Interviewer: The target is 3-dehydroquinate dehydratase from Methanococcus maripaludis.

Target sequence: MICIPVIDENVSDAINSAKEALKYGDIVEFRVDLLNDVTFEDIEKFSKIPSILTIRAEWEGGAWKKSDNERIELLKYAIKNNAKFIDIELKEERNLELVKYRNEIGSKTKIIVSYHDFEKTPEIDELIDVVEKELKIGDIAKFATFAHSKEDTLKILNLMNKYSGKIIAIGMGESGKLTRILGLDFGSILTFASMEGKASAPGQVDVKKLKEILELIE

Starting minibinder: GERALRRRMLRKVLMLLRRNRRAEAFLDARAAALQKIAGTEEGRRRLRENAAIREIIGEMLDFLGYAKREIIKAERQ

Predicted starting complex, target first:
């Protein structure tokens, strides 16, 4: 799947951006933490769109300014509304509470557990430990780490292959660009690509360009 | 030293890739698929029309070659 991040600052613009993005991608990621304001009704609207709902905590590089309790309650509401995916950080102490809630109400929502390192790509044993912990908690493991070399890129692609079908892995930055292009082929569930001028992370590839490349290598 | 440490870490990564798949055969299949693009008239036309796409295909081929060479080098040590 090609996932397109939606980074708009208001709900109306975010919904319009998602509509446009879905002409090119299979799913969007609503960066809810980037909205100036969000209500439970807005979460319900987002949940009806093929999407990942992400309210990125500031300690994991996001922009969420309100309480962690409100963040968790909004994510529970997404689960109640059968959002396709939510994202919750490995470091979030309440992540198991979301999984328990999903199971108790019989929600269809799949839970992505995520880890970010904006400075480097850790050693492979450390990343394996991250992925294994994430899979014990949620349905899909995710990591995004900054790649500085071909070795980092190979490490990330190798882990996609090892955990094929259970993982989303990204090498951020220019040196990691091939993880975004080759990722689906190596076993990542999805790759992030952007609408022109709307990248949400370093090294994201334009979605039209990515689709053209993928069509050529089919 | 530092060179020896880097070599050990890279060898570990390459051995995990080899265990998960037949690494050389997998890398060869991907390189062949990319090279096949240039072997068709439609593929050649699309590569002529878009320099950015041509550059990315070249980068992928270079990377796959790099990965294969490192696997071979690690196996000989």
């Amino acid at each position: 799947m090609i996932c397109i991040p939606v980074i708009d600052e208001n709900v109306s613009d975010a919904i319009n951006s998602a509509k446009e993005a879905l002409k090119y991608g299979d799913i969007v990621e609503f960066r809810v933490d980037l909205l100036n304001d969000v209500t439970f009704e807005d979460i319900e609207k987002f949940s009806k769109i093929p999407s990942i709902l992400t309210i990125r905590a500031e300690w994991e590089g996001g922009a969420w300014k309100k309480s962690d309790n409100e963040r968790i309650e909004l994510l529970k509401y997404a689960i109640k509304n059968n959002a396709k995916f939510i994202d919750i950080e490995l470091k979030e102490e309440r992540n198991l509470e979301l999984v328990k809630y999903r199971n108790e109400i019989g929600s269809k929502t799949k839970i992505i557990v995520s880890y970010h390192d904006f400075e480097k790509t850790p050693e492979i044993d450390e990343l394996i430990d991250v992925v294994e912990k994430e899979l014990k908690i949620g349905d899909i493991a995710k990591f995004a780490t900054f790649a500085h070399s071909k070795e980092d890129t190979l490490k990330i692609l190798n882990l996609m292959n090892k955990y094929s079908g259970k993982i989303i892995a990204i090498g951020m930055g220019e040196s990691g660009k091939l993880t975004r292009i080759l990722g689906l082929d190596f076993g990542s569930i999805l790759t992030f690509a952007s609408m022109e001028g709307k990248a949400s992370a370093p090294g994201q590839v334009d979605v039209k360009k990515l689709k053209e490349i993928l069509e050529l290598i089919e | 030293g530092e060179r020896a440490l880097r070599r050990r870490m890279l060898r570990k990564v390459l051995m995990l890739l080899r265990r998960n798949r037949r690494a050389e055969a997998f890398l060869d299949a991907r390189a062949a698929a990319l090279q096949k693009i240039a072997g068709t008239e439609e593929g050649r036309r699309r590569l002529r029309e878009n320099a950015a796409i041509r550059e990315i295909i070249g980068e992928m081929l270079d990377f796959l070659g790099y990965a294969k060479r490192e696997i071979i080098k690690a196996e000989r040590q």

Every structure and binding outcome here comes from computation rather than measurement.

What does Arg21→Asn + Phe63→Tyr do to the binder?

Designer: It gives a poorer predicted binder. Originally, Arg21 hydrogen-bonds to the target's Asn161, and Phe63, on helix 2, nestles among the target's Lys150, Thr153, Leu154, Leu157 and Leu178. A hydroxyl may suit that largely greasy pocket badly, but the mutant cannot be placed reliably, so the cause is uncertain.

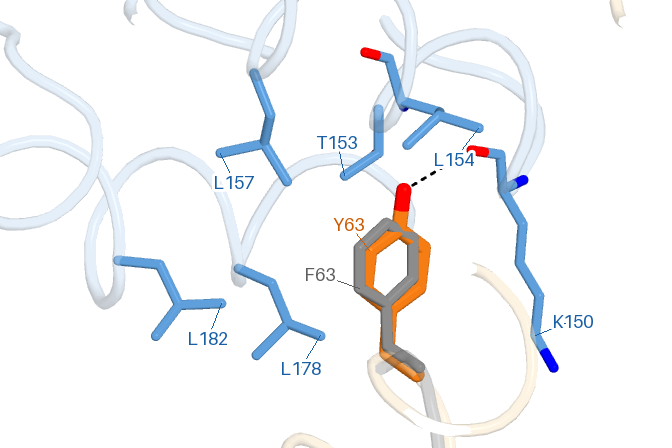
Phe63→Tyr by target Leu154, Leu157 and Leu178, with the old side chain gray, the new orange and target residues blue. Here and below, any dashes link polar atoms that lie close in one sampled model; the text goes by what most predictions agree on, which may be fewer bonds.

Interviewer: And Glu59→Met + Asp62→Gln?

Designer: This is a poorer predicted binder than the start. These helix 2 acids form salt bridges with the target's Lys177 and Lys150, respectively. Neutral replacements probably forfeit that attraction, though there is no dependable model of the mutant complex.

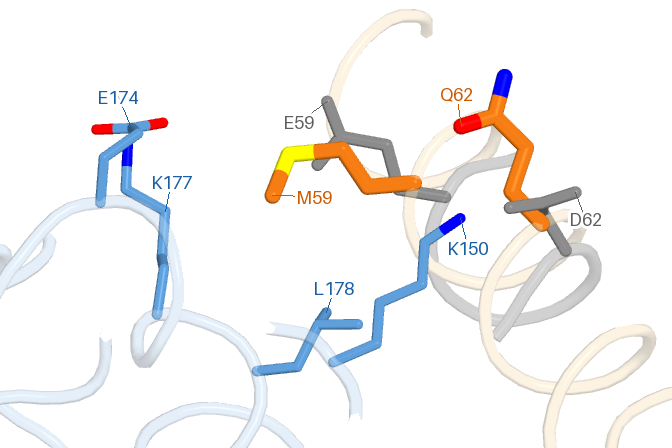
Glu59→Met + Asp62→Gln near target Lys150 and Lys177.

Interviewer: What about Leu17→Tyr + Ala52→Trp + Ala67→Trp?

Designer: That makes a better predicted binder, which becomes the working design. On helix 2, where the alanines hardly reached the target, Trp52 lies against its Val205, Lys209 and Ile213, and Trp67 covers its Leu154, Leu157, Asn158 and Phe186. On helix 1, position 17 loses a backbone hydrogen bond to target Asn158. Burying more surface may help, but no substitution can be credited alone.

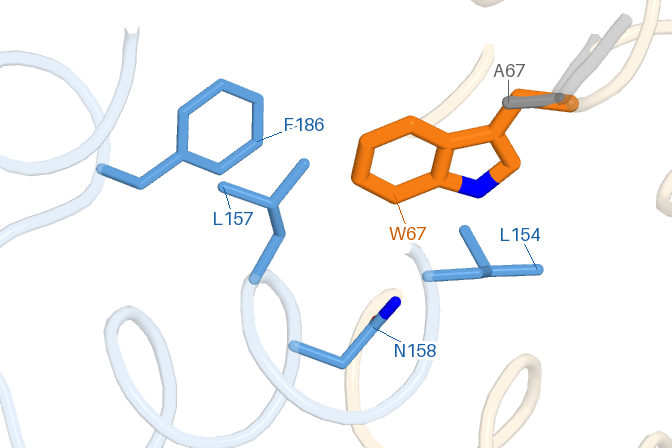
Ala67→Trp with target Leu154, Leu157, Asn158 and Phe186.

Interviewer: How does Phe63→Met + Tyr66→Phe fare?

Designer: It is a far poorer predicted binder. Met63 loses the ring's contacts with target Leu154 and Leu157, although Phe66, a turn along, keeps target Lys150 and adds Glu151 and Leu154. I suspect flexible methionine fills the pocket less well, but Tyr66's lost hydroxyl could also matter.

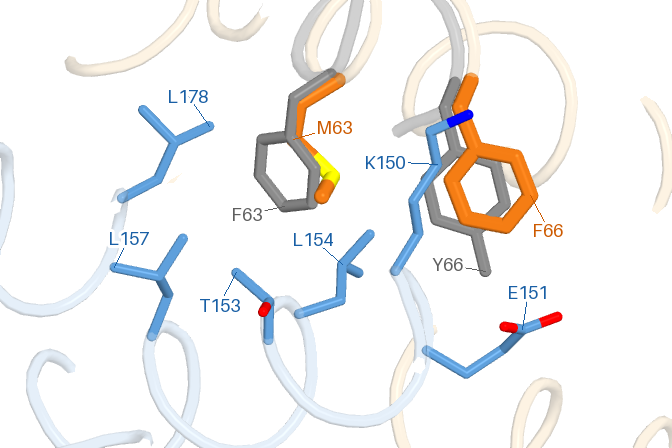
Phe63→Met + Tyr66→Phe among target Lys150, Glu151, Leu154 and Leu157.

Interviewer: What happens with Lys12→Arg alone?

Designer: Predicted binding is about the same, so lysine stays. Either side chain forms a salt bridge from helix 1 to the target's Asp125, and arginine's loss of contact with neighbouring Ile124 appears to cost little.

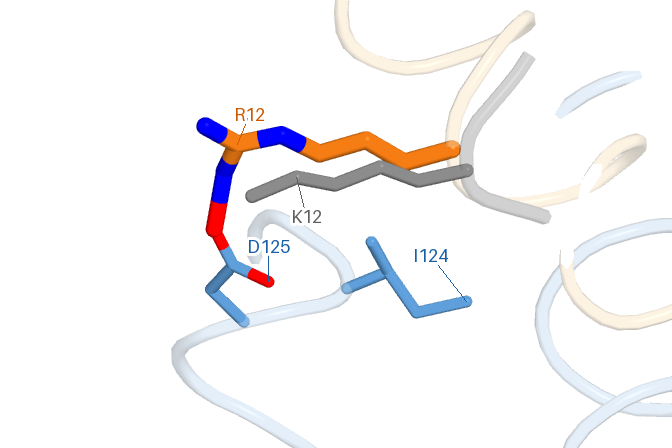
Lys12→Arg beside target Ile124 and Asp125.

Interviewer: And Ile37→Tyr?

Designer: The mutant is a poorer predicted binder. Both residues rest on the target's Leu216, while further along helix 1, Val13 loses target Leu154 and Lys155 and other contacts appear. The bulkier ring may nudge the helix, but the local contact doesn't explain the decline.

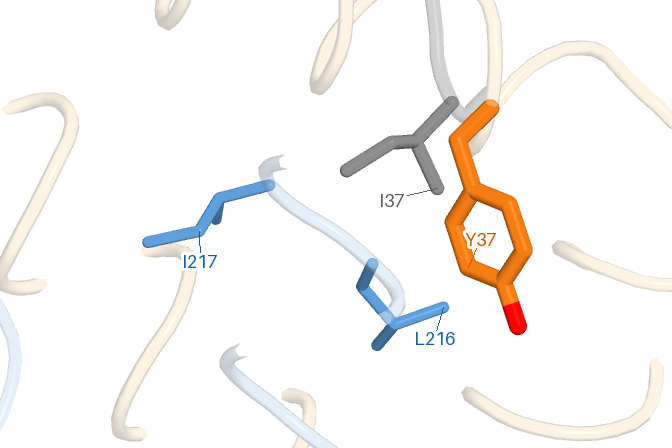
Ile37→Tyr near target Leu216 and Ile217.

Interviewer: What comes of Lys12→Arg + Trp52→Glu?

Designer: A poorer predicted binder. Arg12 keeps the bridge to target Asp125. Glu52 gains one to target Lys209 but gives up tryptophan's contacts with Val205 and Ile213. Since Lys12→Arg alone is neutral, that lost nonpolar cover is the likelier cause.

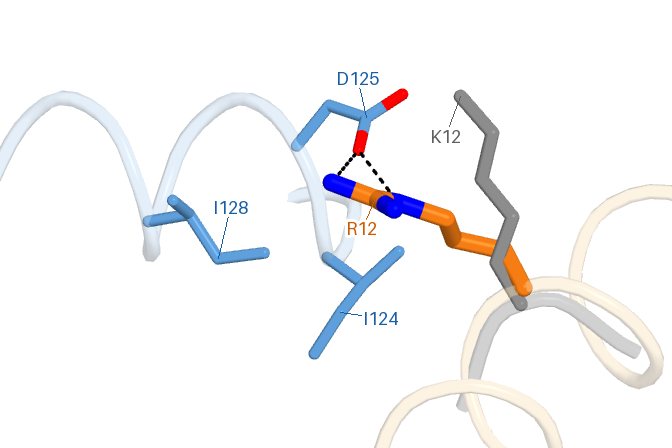
Lys12→Arg with target Ile124, Asp125 and Ile128.

Interviewer: How about Lys12→Arg + Asn20→Ser + Trp67→Ala?

Designer: It is a comparable predicted binder, and isn't kept. Ala67 only grazes target Leu154, and neither Arg12 nor Ser20 holds a lasting contact. The binder shifts, with its Arg11 now pairing with target Glu123, which may offset losing tryptophan's broad footprint.

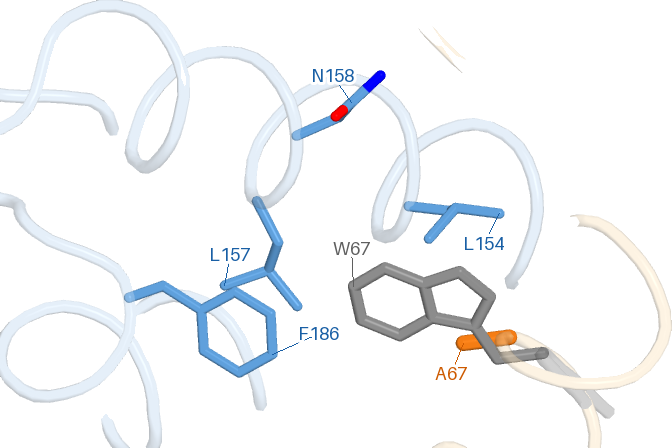
Trp67→Ala by target Leu154, Leu157, Asn158 and Phe186.

Interviewer: And Lys12→Arg + Gln35→Arg + Trp67→Ala?

Designer: Predicted binding again matches the working design, which stays. Arg12 retains target Ile124 and Asp125, position 35 on helix 1 engages nothing either way, and Ala67 sheds most of tryptophan's contacts. Trp67 therefore seems dispensable, however much it touches.

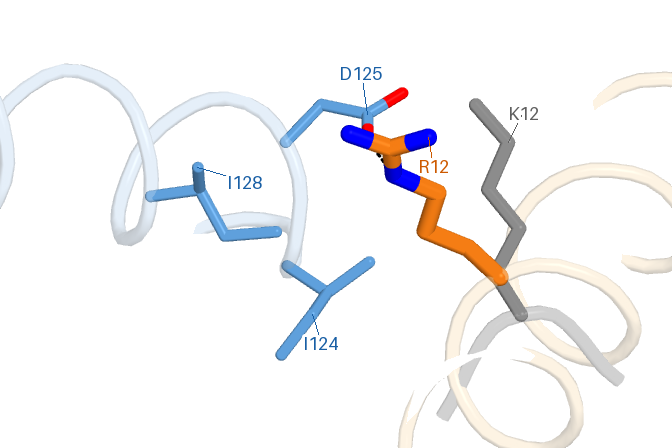
Lys12→Arg alongside target Ile124, Asp125 and Ile128.

Interviewer: What does Gly1→Ser + Arg8→Gln + Lys12→Arg give?

Designer: An equivalent predicted binder, so nothing carries forward. Position 1, at the binder's tip, and position 8, on helix 1, have no stable partner before or after. Arg12 preserves the charge pair with target Asp125.

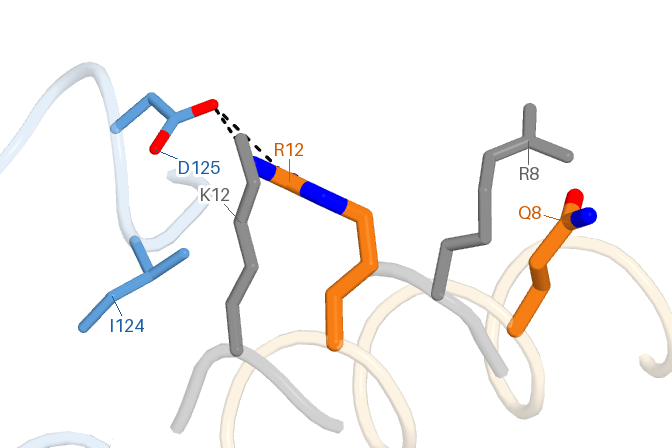
Lys12→Arg + Arg8→Gln with target Ile124 and Asp125.

Interviewer: And Leu10→Tyr?

Designer: Predicted binding hardly moves, and leucine stays. From helix 1, it merely brushes the target's Glu151 and Leu154, whereas tyrosine presses on both and hydrogen-bonds to Glu151. Losses elsewhere, including binder Met60's contact with target Ile181, may cancel the gain.

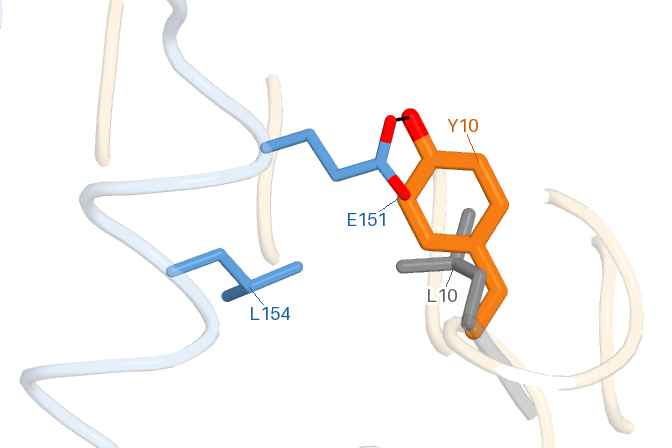
Leu10→Tyr beside target Glu151 and Leu154.

Interviewer: What about Arg46→His + Trp52→Gln + Ile56→Glu?

Designer: This is a far better predicted binder and the new working design. All three sit on helix 2. Ile56 touched target Ile181 and Ile213; Glu56 keeps Ile213 and forms a salt bridge with Lys177. His46 gives up bridges to target Glu212 and Glu215, and Gln52 only skims target Lys209.

The binder also repositions, its Lys12 leaving target Ile124 and Asp125 for Asp185 and Phe186. An acid near the target's lysines plausibly helps, but its effect cannot be separated from the other substitutions or the move.

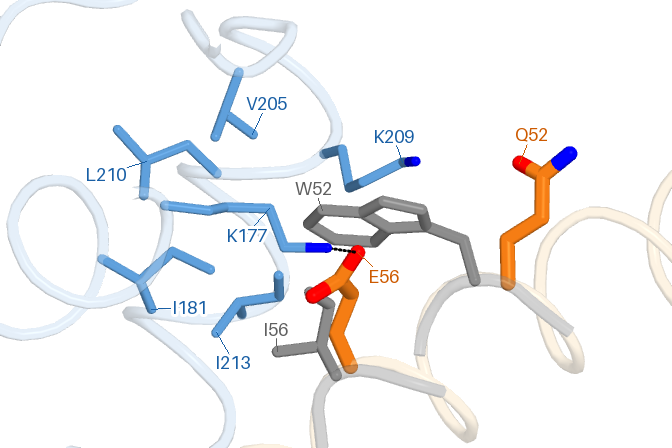
Ile56→Glu + Trp52→Gln among target Lys177, Ile181, Lys209 and Ile213.

Interviewer: How does Arg8→Gln + Asn20→Ser compare?

Designer: It yields a better predicted binder, and both helix 1 substitutions are kept. Gln8 just reaches target Asn161, where arginine had no regular partner, and Ser20 grazes target Ile217 as asparagine did. Such faint contacts don't account for the improvement.

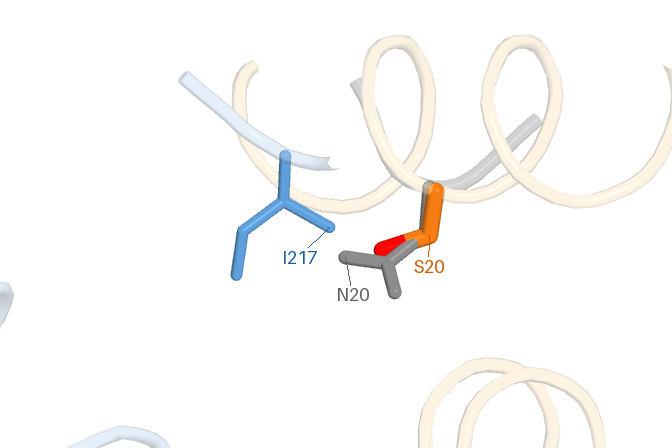
Asn20→Ser near target Ile217.

Interviewer: And Trp67→Val?

Designer: That is a slightly better predicted binder, so valine joins the working design. It keeps target Leu154 while letting go of Leu157 and Phe186. Meanwhile, binder Leu5 and Lys12 gain hydrogen bonds to target Asn161 and Phe186, respectively. Perhaps the smaller side chain lets helix 1 settle closer.

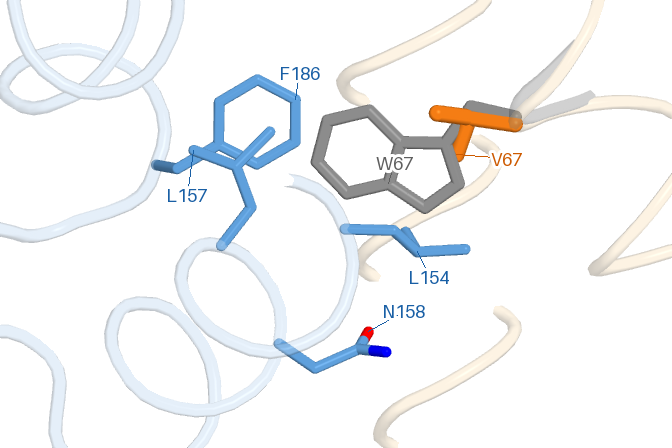
Trp67→Val with target Leu154, Leu157 and Phe186.

Interviewer: What follows from Arg19→Met + Glu56→Arg + Glu59→Asp?

Designer: A similar predicted binder, which isn't adopted. The salt bridges to target Lys177 and Lys209 vanish, Arg56 brings positive charge near Lys177, and Met19, on helix 1, loses target Glu218. Compensation may come from Arg56 and Met60 lying against target Ile181 and Ile213, and from Gln52 hydrogen-bonding to target Lys209.

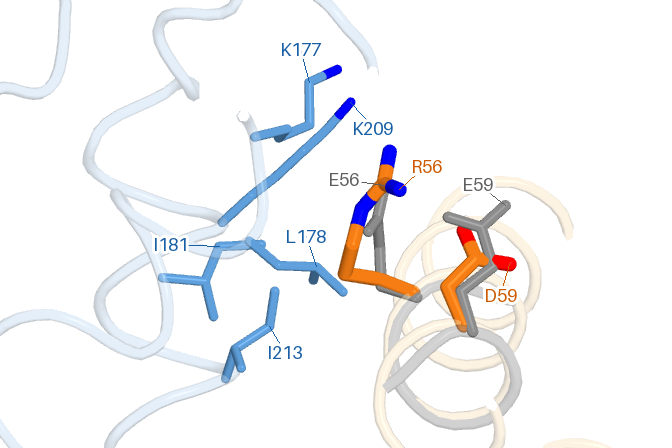
Glu56→Arg + Glu59→Asp by target Lys177, Ile181, Lys209 and Ile213.

Interviewer: And Gln8→Tyr + Arg19→Leu + Ile53→Glu?

Designer: The result is a far poorer predicted binder. On helix 2, Ile53 leaned on target Lys209 and Ile213, but Glu53 finds no lasting partner. The binder shifts: position 8 swaps its hydrogen bond from target Asn161 to Asp185, and position 19 moves from target Ile217 and Glu218 to Ile213 and Leu216. Losing a hydrophobic anchor at 53 is one possible cause.

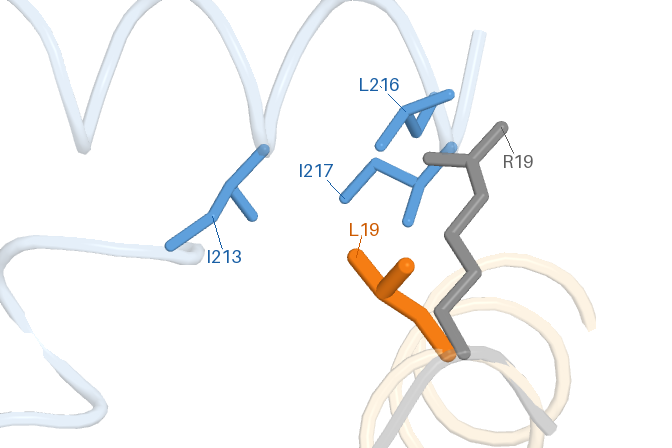
Arg19→Leu near target Ile213, Leu216 and Ile217, with the old binder overlaid on the new pose.

Interviewer: What about Met9→Ile + Leu16→Trp + Ile53→Lys?

Designer: It makes a poorer predicted binder. On helix 1, positions 9 and 16 both lose target Phe186, although Trp16 reaches target Leu182 and Ile217 and hydrogen-bonds to Asp185. Lys53 trades isoleucine's packing for a salt bridge with target Glu212. The new contacts apparently fail to replace the old nonpolar ones.

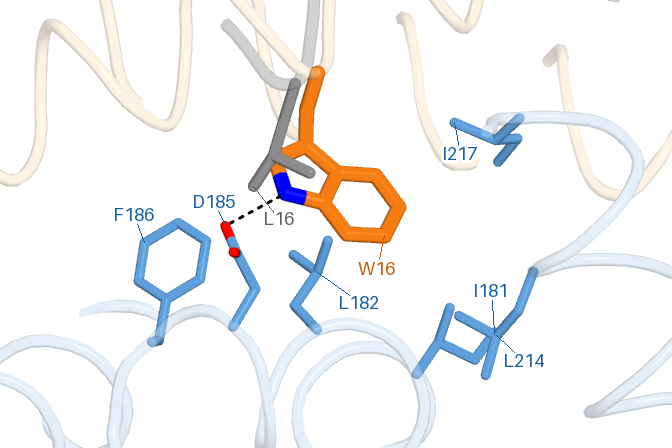
Leu16→Trp among target Leu182, Asp185, Phe186 and Ile217.

Interviewer: How does Lys12→Arg + Ala32→Val do?

Designer: Predicted binding is essentially unchanged, and neither is kept. Like lysine, Arg12 hydrogen-bonds to target Asn161 and lies along Phe186; its extra bond to target Ser164 brings no evident benefit. Position 32, on helix 1, remains out of contact.

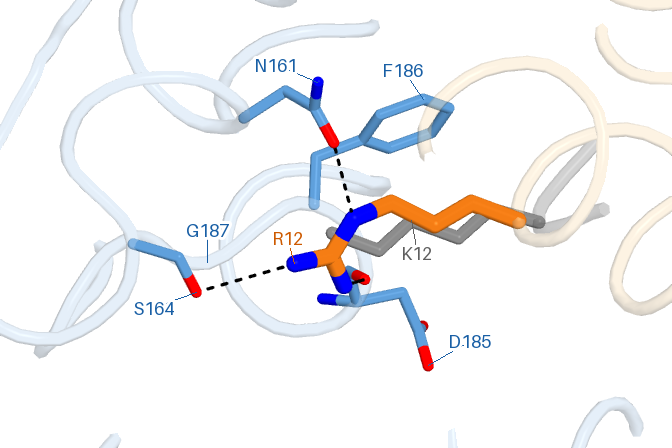
Lys12→Arg with target Asn161, Ser164, Asp185 and Phe186.

Interviewer: And Arg19→Val + Ile53→His + Phe63→Arg?

Designer: That mutant is a far poorer predicted binder. Arg63 pairs with target Glu174, retaining only Leu178 from phenylalanine's pocket. His53 exchanges target Lys209 and Ile213 for Glu212 and Leu216, and Val19 loses target Glu218. Vacating the pocket probably hurts, though all three may contribute.

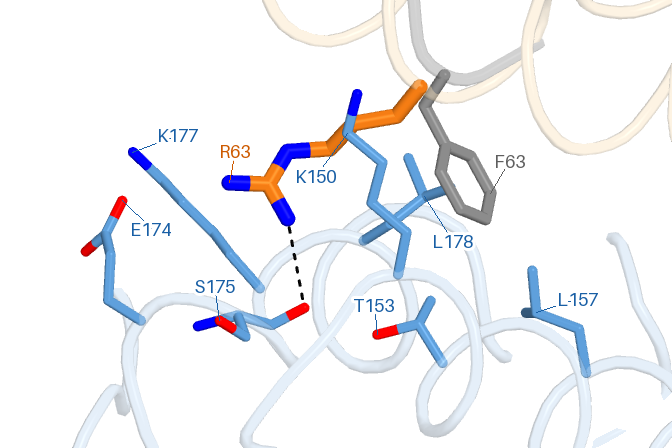
Phe63→Arg by target Leu157, Glu174, Ser175 and Leu178.

Interviewer: Which design comes out best overall?

Designer: The working design carrying Arg8→Gln + Leu17→Tyr + Asn20→Ser + Arg46→His + Ala52→Gln + Ile56→Glu + Ala67→Val, a far better predicted binder than the start.

Its sequence: GERALRRQMLRKVLMLYRRSRRAEAFLDARAAALQKIAGTEEGRRHLRENAQIREEIGEMLDFLGYVKREIIKAERQ

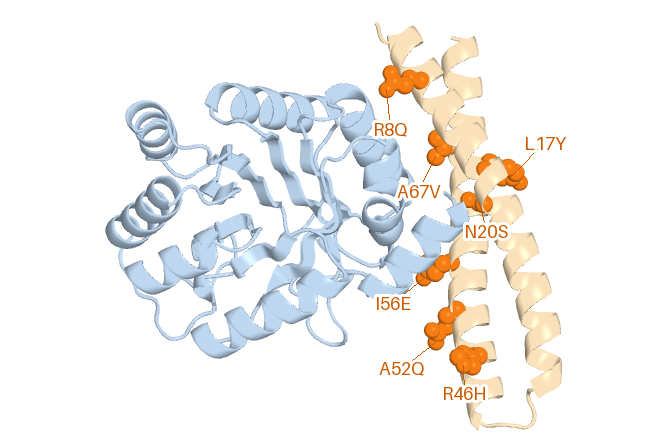
The final complex, with the target pale blue, the binder pale orange and side chains that differ from the start as orange spheres.

Interviewer: So what does this target want from a binder?

Designer: The predictions favor a hydrophobic face on helix 2: Phe63 in the target's pocket of Leu154, Leu157, Leu178 and Leu182, Met60 against its Leu182 and Ile217, and Ile53 against its Lys209 and Ile213. Alongside, binder Glu56 and Glu59 meet target lysines, though other contacts seem able to stand in for those bridges. At 67, valine does slightly better than tryptophan.

On helix 1, the favored arrangement gathers nonpolar Met9, Val13 and Leu16 around target Phe186, with polar Gln8 and a long basic residue at 12 hydrogen-bonding to target Asn161.

The predictions discourage tyrosine at 37 and neutralizing 59 and 62 together, at least in the earlier binding arrangement. Above all, they favor leaving Phe63 and Ile53 in place: every mutant replacing either is a poorer predicted binder, although each also carries other substitutions.